The target is a SWIM-type domain-containing protein.

Target sequence: MGLKDYTDTKNGPQLAVLKHAVIGDRIGEVKIEKGFLKFKGTMTDKHTKEVHHCTMAGCDCEDYKKNKLPCVHMYKLALEYGMYKDIQKRGFAGKLAGLSDEAFAYFESAMYGGYYDKERDIEDGSWEKITQKIKSELSREGLLEFHRGYFVFTNHVQNEIIGYILATFSDPRSIERRKNQ

Starting minibinder: MKKSERRLVRRLADEVIEELADVPPDEFLDERNKAVDLVIERAKKRGVTAPREVGLQLVNAAIYTYVRNNY

Predicted complex (target, then binder):
Amino acid sequence: MGLKDYTDTKNGPQLAVLKHAVIGDRIGEVKIEKGFLKFKGTMTDKHTKEVHHCTMAGCDCEDYKKNKLPCVHMYKLALEYGMYKDIQKRGFAGKLAGLSDEAFAYFESAMYGGYYDKERDIEDGSWEKITQKIKSELSREGLLEFHRGYFVFTNHVQNEIIGYILATFSDPRSIERRKNQ
Amino acid sequence: MKKSERRLVRRLADEVIEELADVPPDEFLDERNKAVDLVIERAKKRGVTAPREVGLQLVNAAIYTYVRNNY
């Protein structure tokens, strides 16, 4: 079970579970734990009053133990981290979805490479020549700052890096690229 | 900064993130900044002076790689 299982659009039953997480009809208080790269939380089930301990890698609930696919608690945790553009009022996924395909590809390449210097650190799959239109798009959205010969992530992206990582990974364009790797 | 030096700093960032991933920090950004400090310190011991901005960006990329590989 991995992040790809959160975005499997072929799984109708799993889409229904995600919708229940959005409605929140069984989810009470949510506490997000600020662990480094642990992506943890606890959630109270409104019906049973049980407290479930959840990560984005698994949950202690019976549904996850049985099915080994994201449960309602795991989807709720992902939503709290900013996944799923269509469900969030203000989601990182929504912002990325508004990018042209070329701008998104550039942003995802930045996530892999971190620092781009086209003369010194071009990787395979590459930081190809970027048009001024794409630079303006990424700057206008507050995602990258462009300087002479390099760029950096904005302070916003750096402070919300986990949310942007998860939103990038769940974007259909990133999923398609990974299928071809 | 030379291409080989950036590759060294990126490798150090990947190593540091692996070491710190399970450490329970008080705050995410504090642990991220600690990781940057460690990468810069280790690079200096290897004879490479990395600008903090470069270290930060490469640590963020190492975080992305860690999440991709572990989730």

All structures here were computed, and every statement about binding is a prediction from those models, not a measurement.

The first step was Y71L, at the binder's C-terminus, where the tyrosine rested on the target's Phe39 and hydrogen-bonded to the backbone of Leu37 and Lys38. The variant was about as likely to bind as the starting design, by the model, so the start remained the reference. Leucine gave up the hydrogen bonds but still lay against Phe39, and binder Ala21 picked up a contact with target Leu37. Hydrophobic contact seemed to be enough at this position.

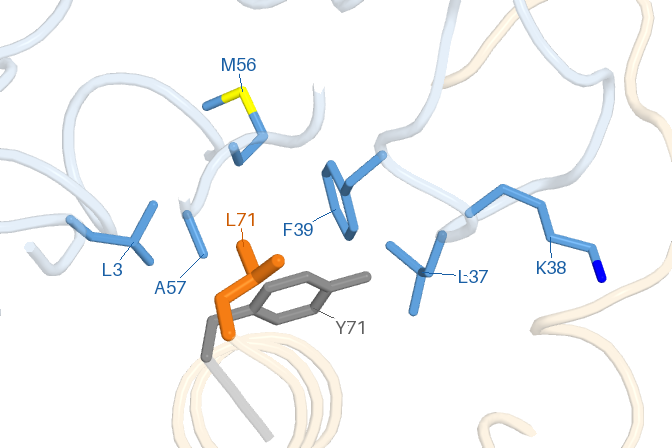
Y71L near target Leu37, Lys38 and Phe39, with the old side chain in gray, the new one in orange and target residues in blue. Dashes in these pictures mark polar contacts in a single prediction; a bond that most other predictions lack is treated as absent in the text.

Next came F28H+R68L. Phe28, in the binder's second helix, touched the target's Phe36, Ile161 and Ile162. Arg68, in the third helix, lay along target Tyr112, Phe169 and Arg178 and hydrogen-bonded to Tyr112 and Gln181. The pair outperformed the start in silico and became the reference.

His28 kept the Phe36 contact, added a hydrogen bond to that residue's backbone and reached target Tyr81. Leu68 lost arginine's hydrogen bonds but kept its packing partners, without putting a positive charge beside Arg178. Either substitution could plausibly have helped, and neither was tested alone.

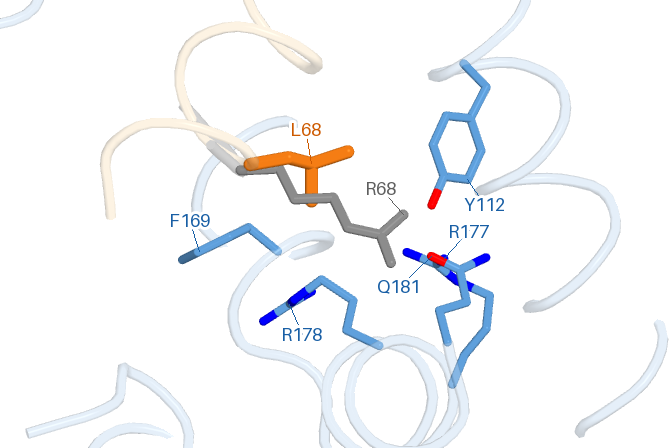
R68L among target Tyr112, Phe169, Arg177, Arg178 and Gln181.

H28P then replaced that histidine, with its backbone hydrogen bond to target Phe36 and its packing against Phe36 and Tyr81. By the model, this variant was far less likely to bind, and it could not be placed reliably on the target. Proline cannot donate a hydrogen bond and has little reach, and it may also have disturbed the second helix.

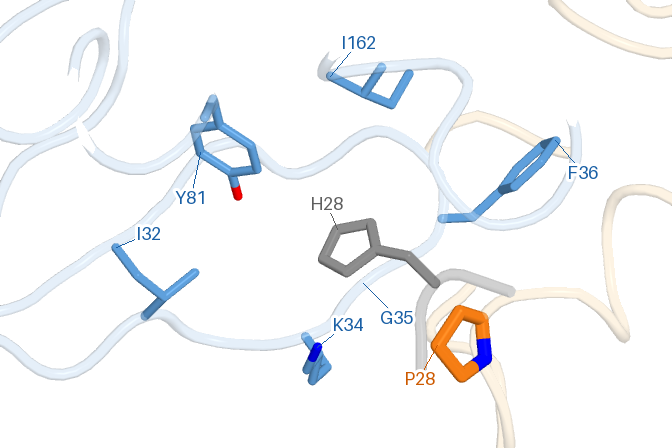
H28P with target Lys34, Gly35, Phe36, Tyr81 and Ile162.

In the third helix, Y66V changed a tyrosine that leaned on target Leu37. It underperformed the reference in silico by a wide margin. Val66 made no consistent contact with the target, and the binder shifted. Its Ile17, Leu20 and Val23 now met Phe36, but Ala21 lost its backbone hydrogen bonds to Phe36 and Leu37, and Arg10 lost its bond to the backbone of target Tyr112. The large ring had probably helped hold the binder in register with the target's loop.

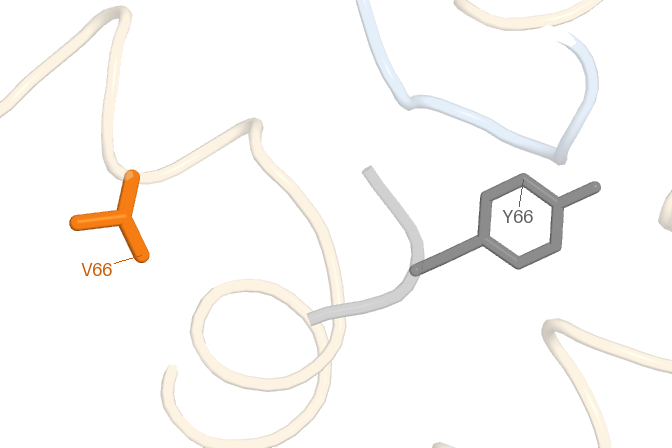
Y66V, with the old binder laid onto the new pose and no target residue close enough to be drawn.

Y64F+L68Q altered neighboring turns of the same helix. Tyr64 was surrounded by the target's Glu108, Met111, Tyr112, Ile165, Thr168 and Phe169, and hydrogen-bonded to Glu108 and Ser174. Leu68 sat against Tyr112, Phe169 and Arg178. The double variant was much less likely to bind, by the model, and no trustworthy complex emerged. Removing the tyrosine hydroxyl may have been costly, as may placing an amide against aromatic rings, but this step could not separate the two.

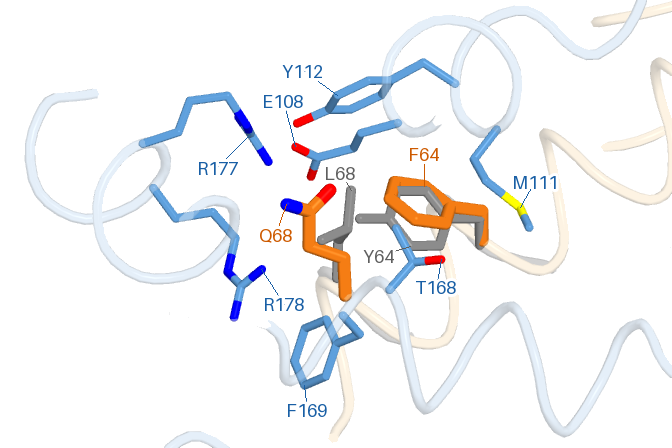
Y64F+L68Q laid onto the earlier design's pose, near target Glu108, Met111, Tyr112, Phe169 and Arg178.

I63R changed a third-helix isoleucine nestled among target Phe36, Leu37, Ile162 and Ile165. In silico it underperformed severely, with no dependable binding position. Those neighbors are all hydrophobic, so arginine would presumably have had to bury a bulky charged group with nothing to pair it with.

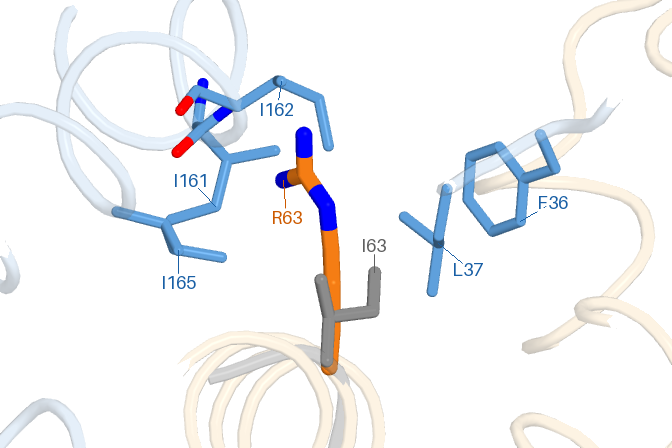
I63R laid onto the earlier design's pose, among target Phe36, Leu37, Ile161, Ile162 and Ile165.

Back in the second helix, E31M replaced a glutamate that lay against target Phe36. The model made this variant more likely to bind, and it became the reference. Met31 touched the same residue, while binder His28 gained a contact with target Ile162 and binder Val67 lost one with Phe39. The likely benefit was a better chemical match, since methionine's flexible, nonpolar chain suits an aromatic ring better than a carboxylate does.

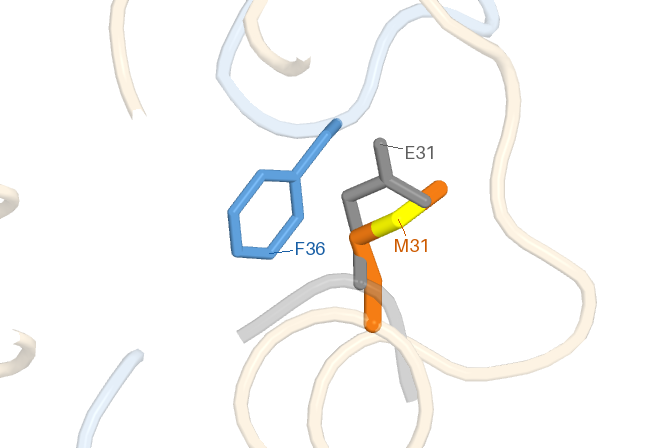
E31M beside target Phe36.

P24K fell in the loop between the binder's first two helices, where the proline touched target Lys34. It underperformed heavily in silico. Lys24 still touched Lys34, while farther away binder Glu53 lost contact with target Val152 and Tyr64 stopped packing against Glu108. These changes did not clearly explain so large a drop. Repulsion between the lysines or a loss of loop stiffness may have contributed.

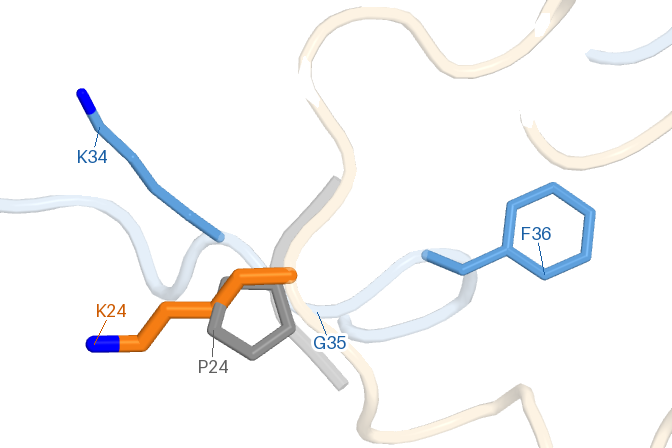
P24K near target Lys34, Gly35 and Phe36.

P25V changed the next proline in that loop, which rested on target Phe36. This variant outperformed the reference in silico and took its place. Val25 kept the Phe36 contact and formed a backbone-to-backbone hydrogen bond with target Lys34. Binder Pro24 no longer packed against Lys34, and Ala61 now touched target Gly113. Unlike proline, valine has a backbone NH to donate, which may have let the two loops pair more fully.

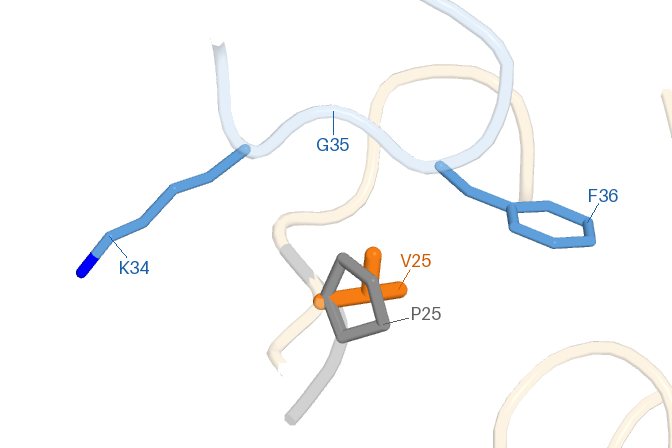
P25V alongside target Lys34, Gly35 and Phe36.

The following step, A61D, replaced the third-helix alanine that had just come into contact with target Gly113. The result was far less likely to bind, by the model. Asp61 found no stable partner, binder Arg10 and Arg32 lost hydrogen bonds to target Tyr112 and Gln158, and Tyr64 came away from Phe169. A close approach to glycine probably left little room for a larger, charged side chain.

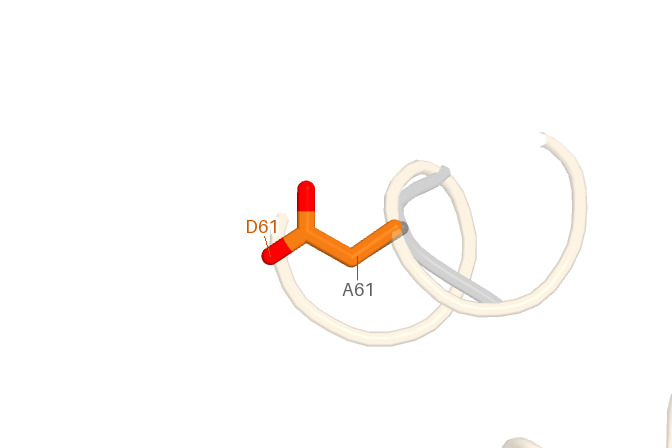
A61D, with the old binder laid onto the new pose and no target residue near enough to be drawn.

In the first helix, I17L changed an isoleucine that only grazed target Phe36 and Leu37. It underperformed the reference in silico. Leucine actually packed more fully against both, but binder Ile63 lost its contact with Phe36 and Tyr64 its hydrogen bond to Ser174. The differently branched side chain may have gained local contact at the expense of the third helix's fit.

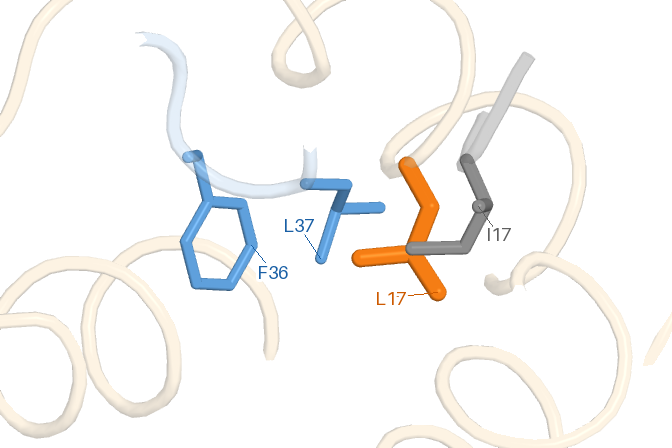
I17L next to target Phe36 and Leu37.

R6I+A61D combined a substitution in the first helix, where Arg6 just brushed target Arg120, with the aspartate in place of Ala61, which touched Gly113. By the model, binding was much less likely, and the binder had no reliable placement. A61D had already done great damage alone, so the step showed only that Ile6 did not rescue it.

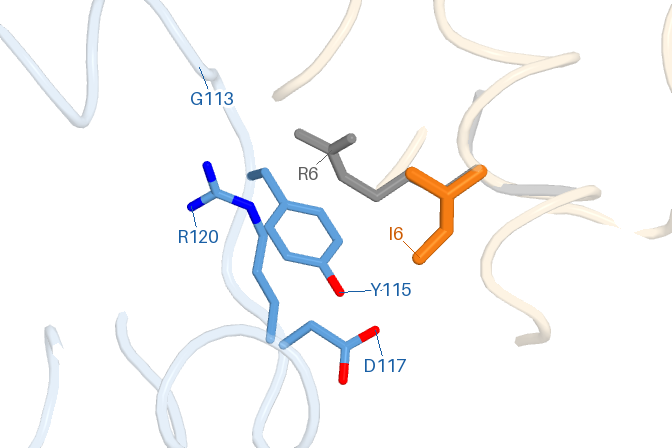
R6I laid onto the earlier design's pose, near target Gly113, Tyr115, Asp117 and Arg120.

I63K returned to the isoleucine that, in this reference, packed against target Phe36, Leu37 and Ile165. It underperformed drastically in silico and gave no credible complex. Lysine is slimmer than arginine but fared similarly, which suggested that this hydrophobic patch did not accept a long, positively charged side chain.

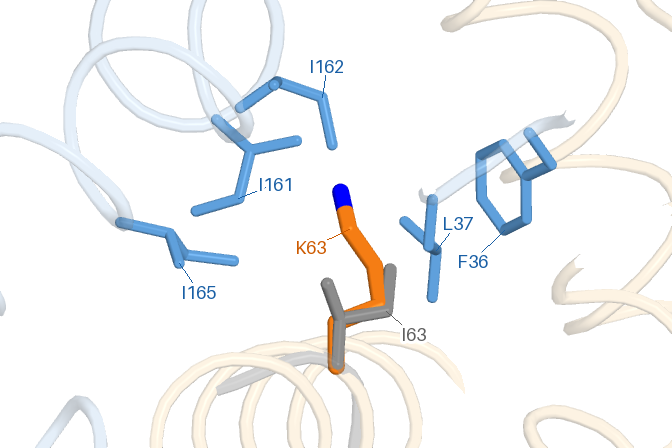
I63K laid onto the earlier design's pose, among target Phe36, Leu37, Ile161, Ile162 and Ile165.

Early in the third helix, E53L replaced a glutamate that touched target Val152. The variant performed on a par with the reference in silico and was not carried forward. Leucine made the same contact and added nothing. Here, unlike at position 31, trading glutamate for a hydrophobic residue brought no evident gain, perhaps because this site lay toward the rim of the interface.

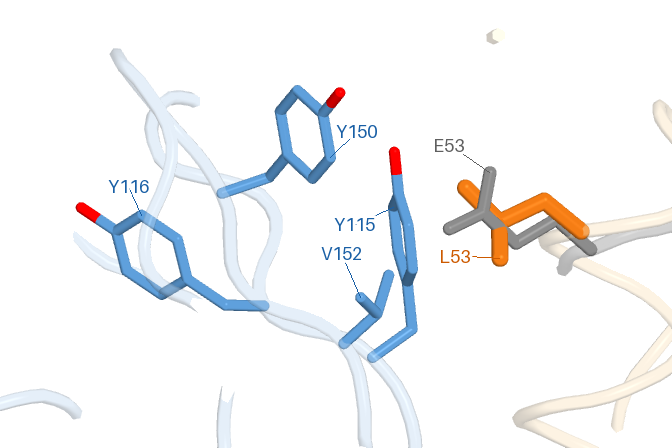
E53L near target Tyr115, Tyr116, Tyr150 and Val152.

V25W+Y71S changed two separate sites. Val25 paired with the backbone of target Lys34 and touched Phe36, while Tyr71 hydrogen-bonded to the backbone of Leu37 and lay against Phe39 and Phe169. The combination was far less likely to bind, by the model.

Trp25 spread over target Gly35, Phe36 and Tyr81 but lacked the Lys34 hydrogen bond. Ser71 left the phenylalanines and only skimmed target Thr55 and Ala57. Binder Gln57 gained contacts with target Val152 and Phe153, while Tyr64 lost its bond to Ser174. Tryptophan may have crowded the loop, or serine may have lacked the hydrophobic bulk that leucine had preserved earlier, and the blame could not be divided.

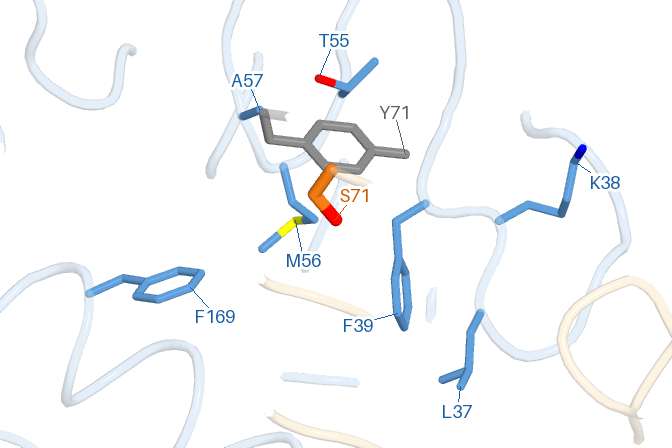
Y71S near target Leu37, Phe39, Thr55, Ala57 and Phe169.

V67A shortened a third-helix valine that sat among target Phe39, Ile165 and Phe169. In silico, it underperformed by a large margin. Alanine made only faint contact with Ile165 and reached neither ring, so it probably left a gap in the hydrophobic center of the interface.

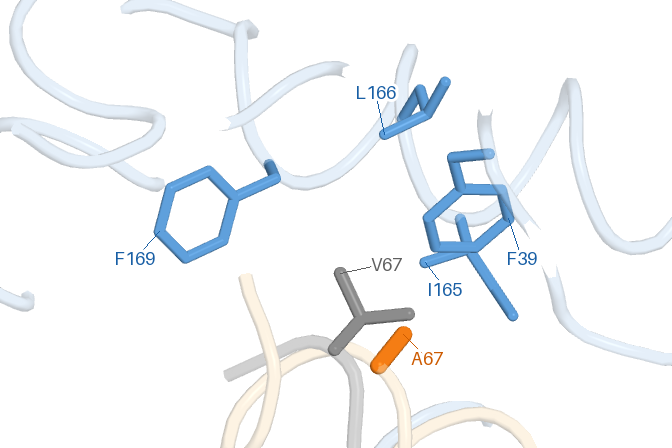
V67A among target Phe39, Ile165, Leu166 and Phe169.

Y64I replaced the tyrosine that hydrogen-bonded to target Glu108 and Ser174 and packed against Glu108, Met111, Tyr112, Ile165, Thr168 and Phe169. The model made it less likely to bind than the reference. Ile64 kept Met111 and Ile165 and reached target Tyr116, but lost the other partners and the hydrogen bonds. New contacts appeared elsewhere, while binder Arg10, Arg32 and Gln57 each lost an interaction. Isoleucine apparently supplied some of the packing without the ring's reach or its polar tip.

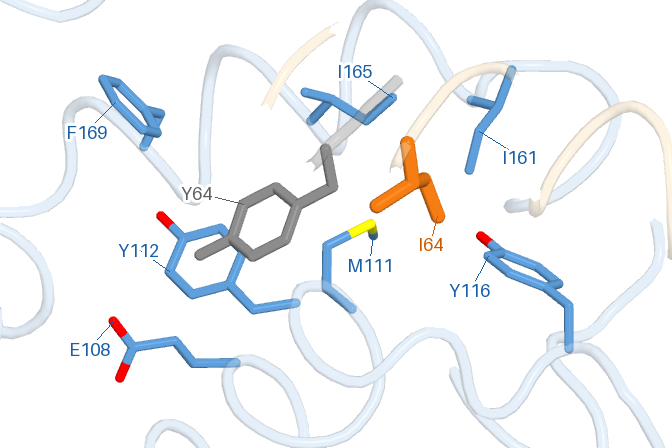
Y64I among target Glu108, Met111, Tyr112, Tyr116, Ile165 and Phe169.

The best design overall carried P25V+F28H+E31M+R68L. It was far more likely to bind than the start, by the model, and its interface was predicted with confidence.

Final sequence: MKKSERRLVRRLADEVIEELADVPVDEHLDMRNKAVDLVIERAKKRGVTAPREVGLQLVNAAIYTYVLNNY

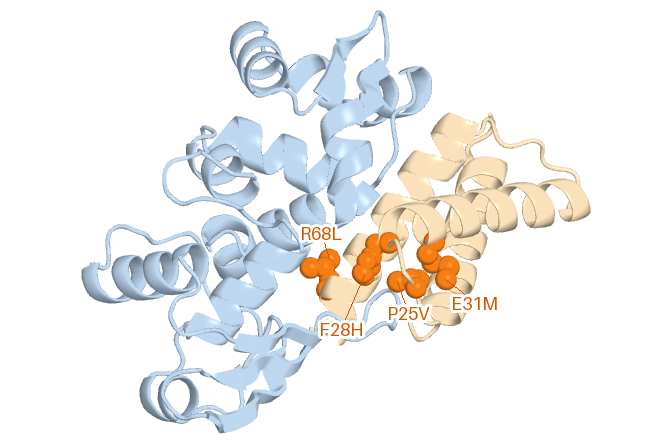
The final complex, with the target in pale blue, the binder in pale orange and side chains that differ from the start as orange spheres.

The predictions favored a binder whose third helix filled the hydrophobic surface around target Phe36, Leu37, Phe39, Ile165 and Phe169. That meant isoleucine at binder position 63, valine's bulk at 67, and a small residue at 61 against target Gly113. Tyrosine was preferred at 64, where it both packed and hydrogen-bonded, and at 66, against target Leu37. Leucine at 68 and histidine at 28 were favored as a pair.

They also favored close pairing with the target's loop from Lys34 to Leu37. Binder residues 21, 23 and 25 supplied backbone hydrogen bonds there, with valine at 25 and methionine at 31 covering Phe36, while proline at 24 and isoleucine at 17 were best left in place. Positions 53 and 71 each tolerated leucine without a predicted gain.

The substitutions to avoid, by the model, were those that put a charge at 61 or 63, lysine at 24 or proline at 28, and those that shrank the side chains at 64, 66 or 67.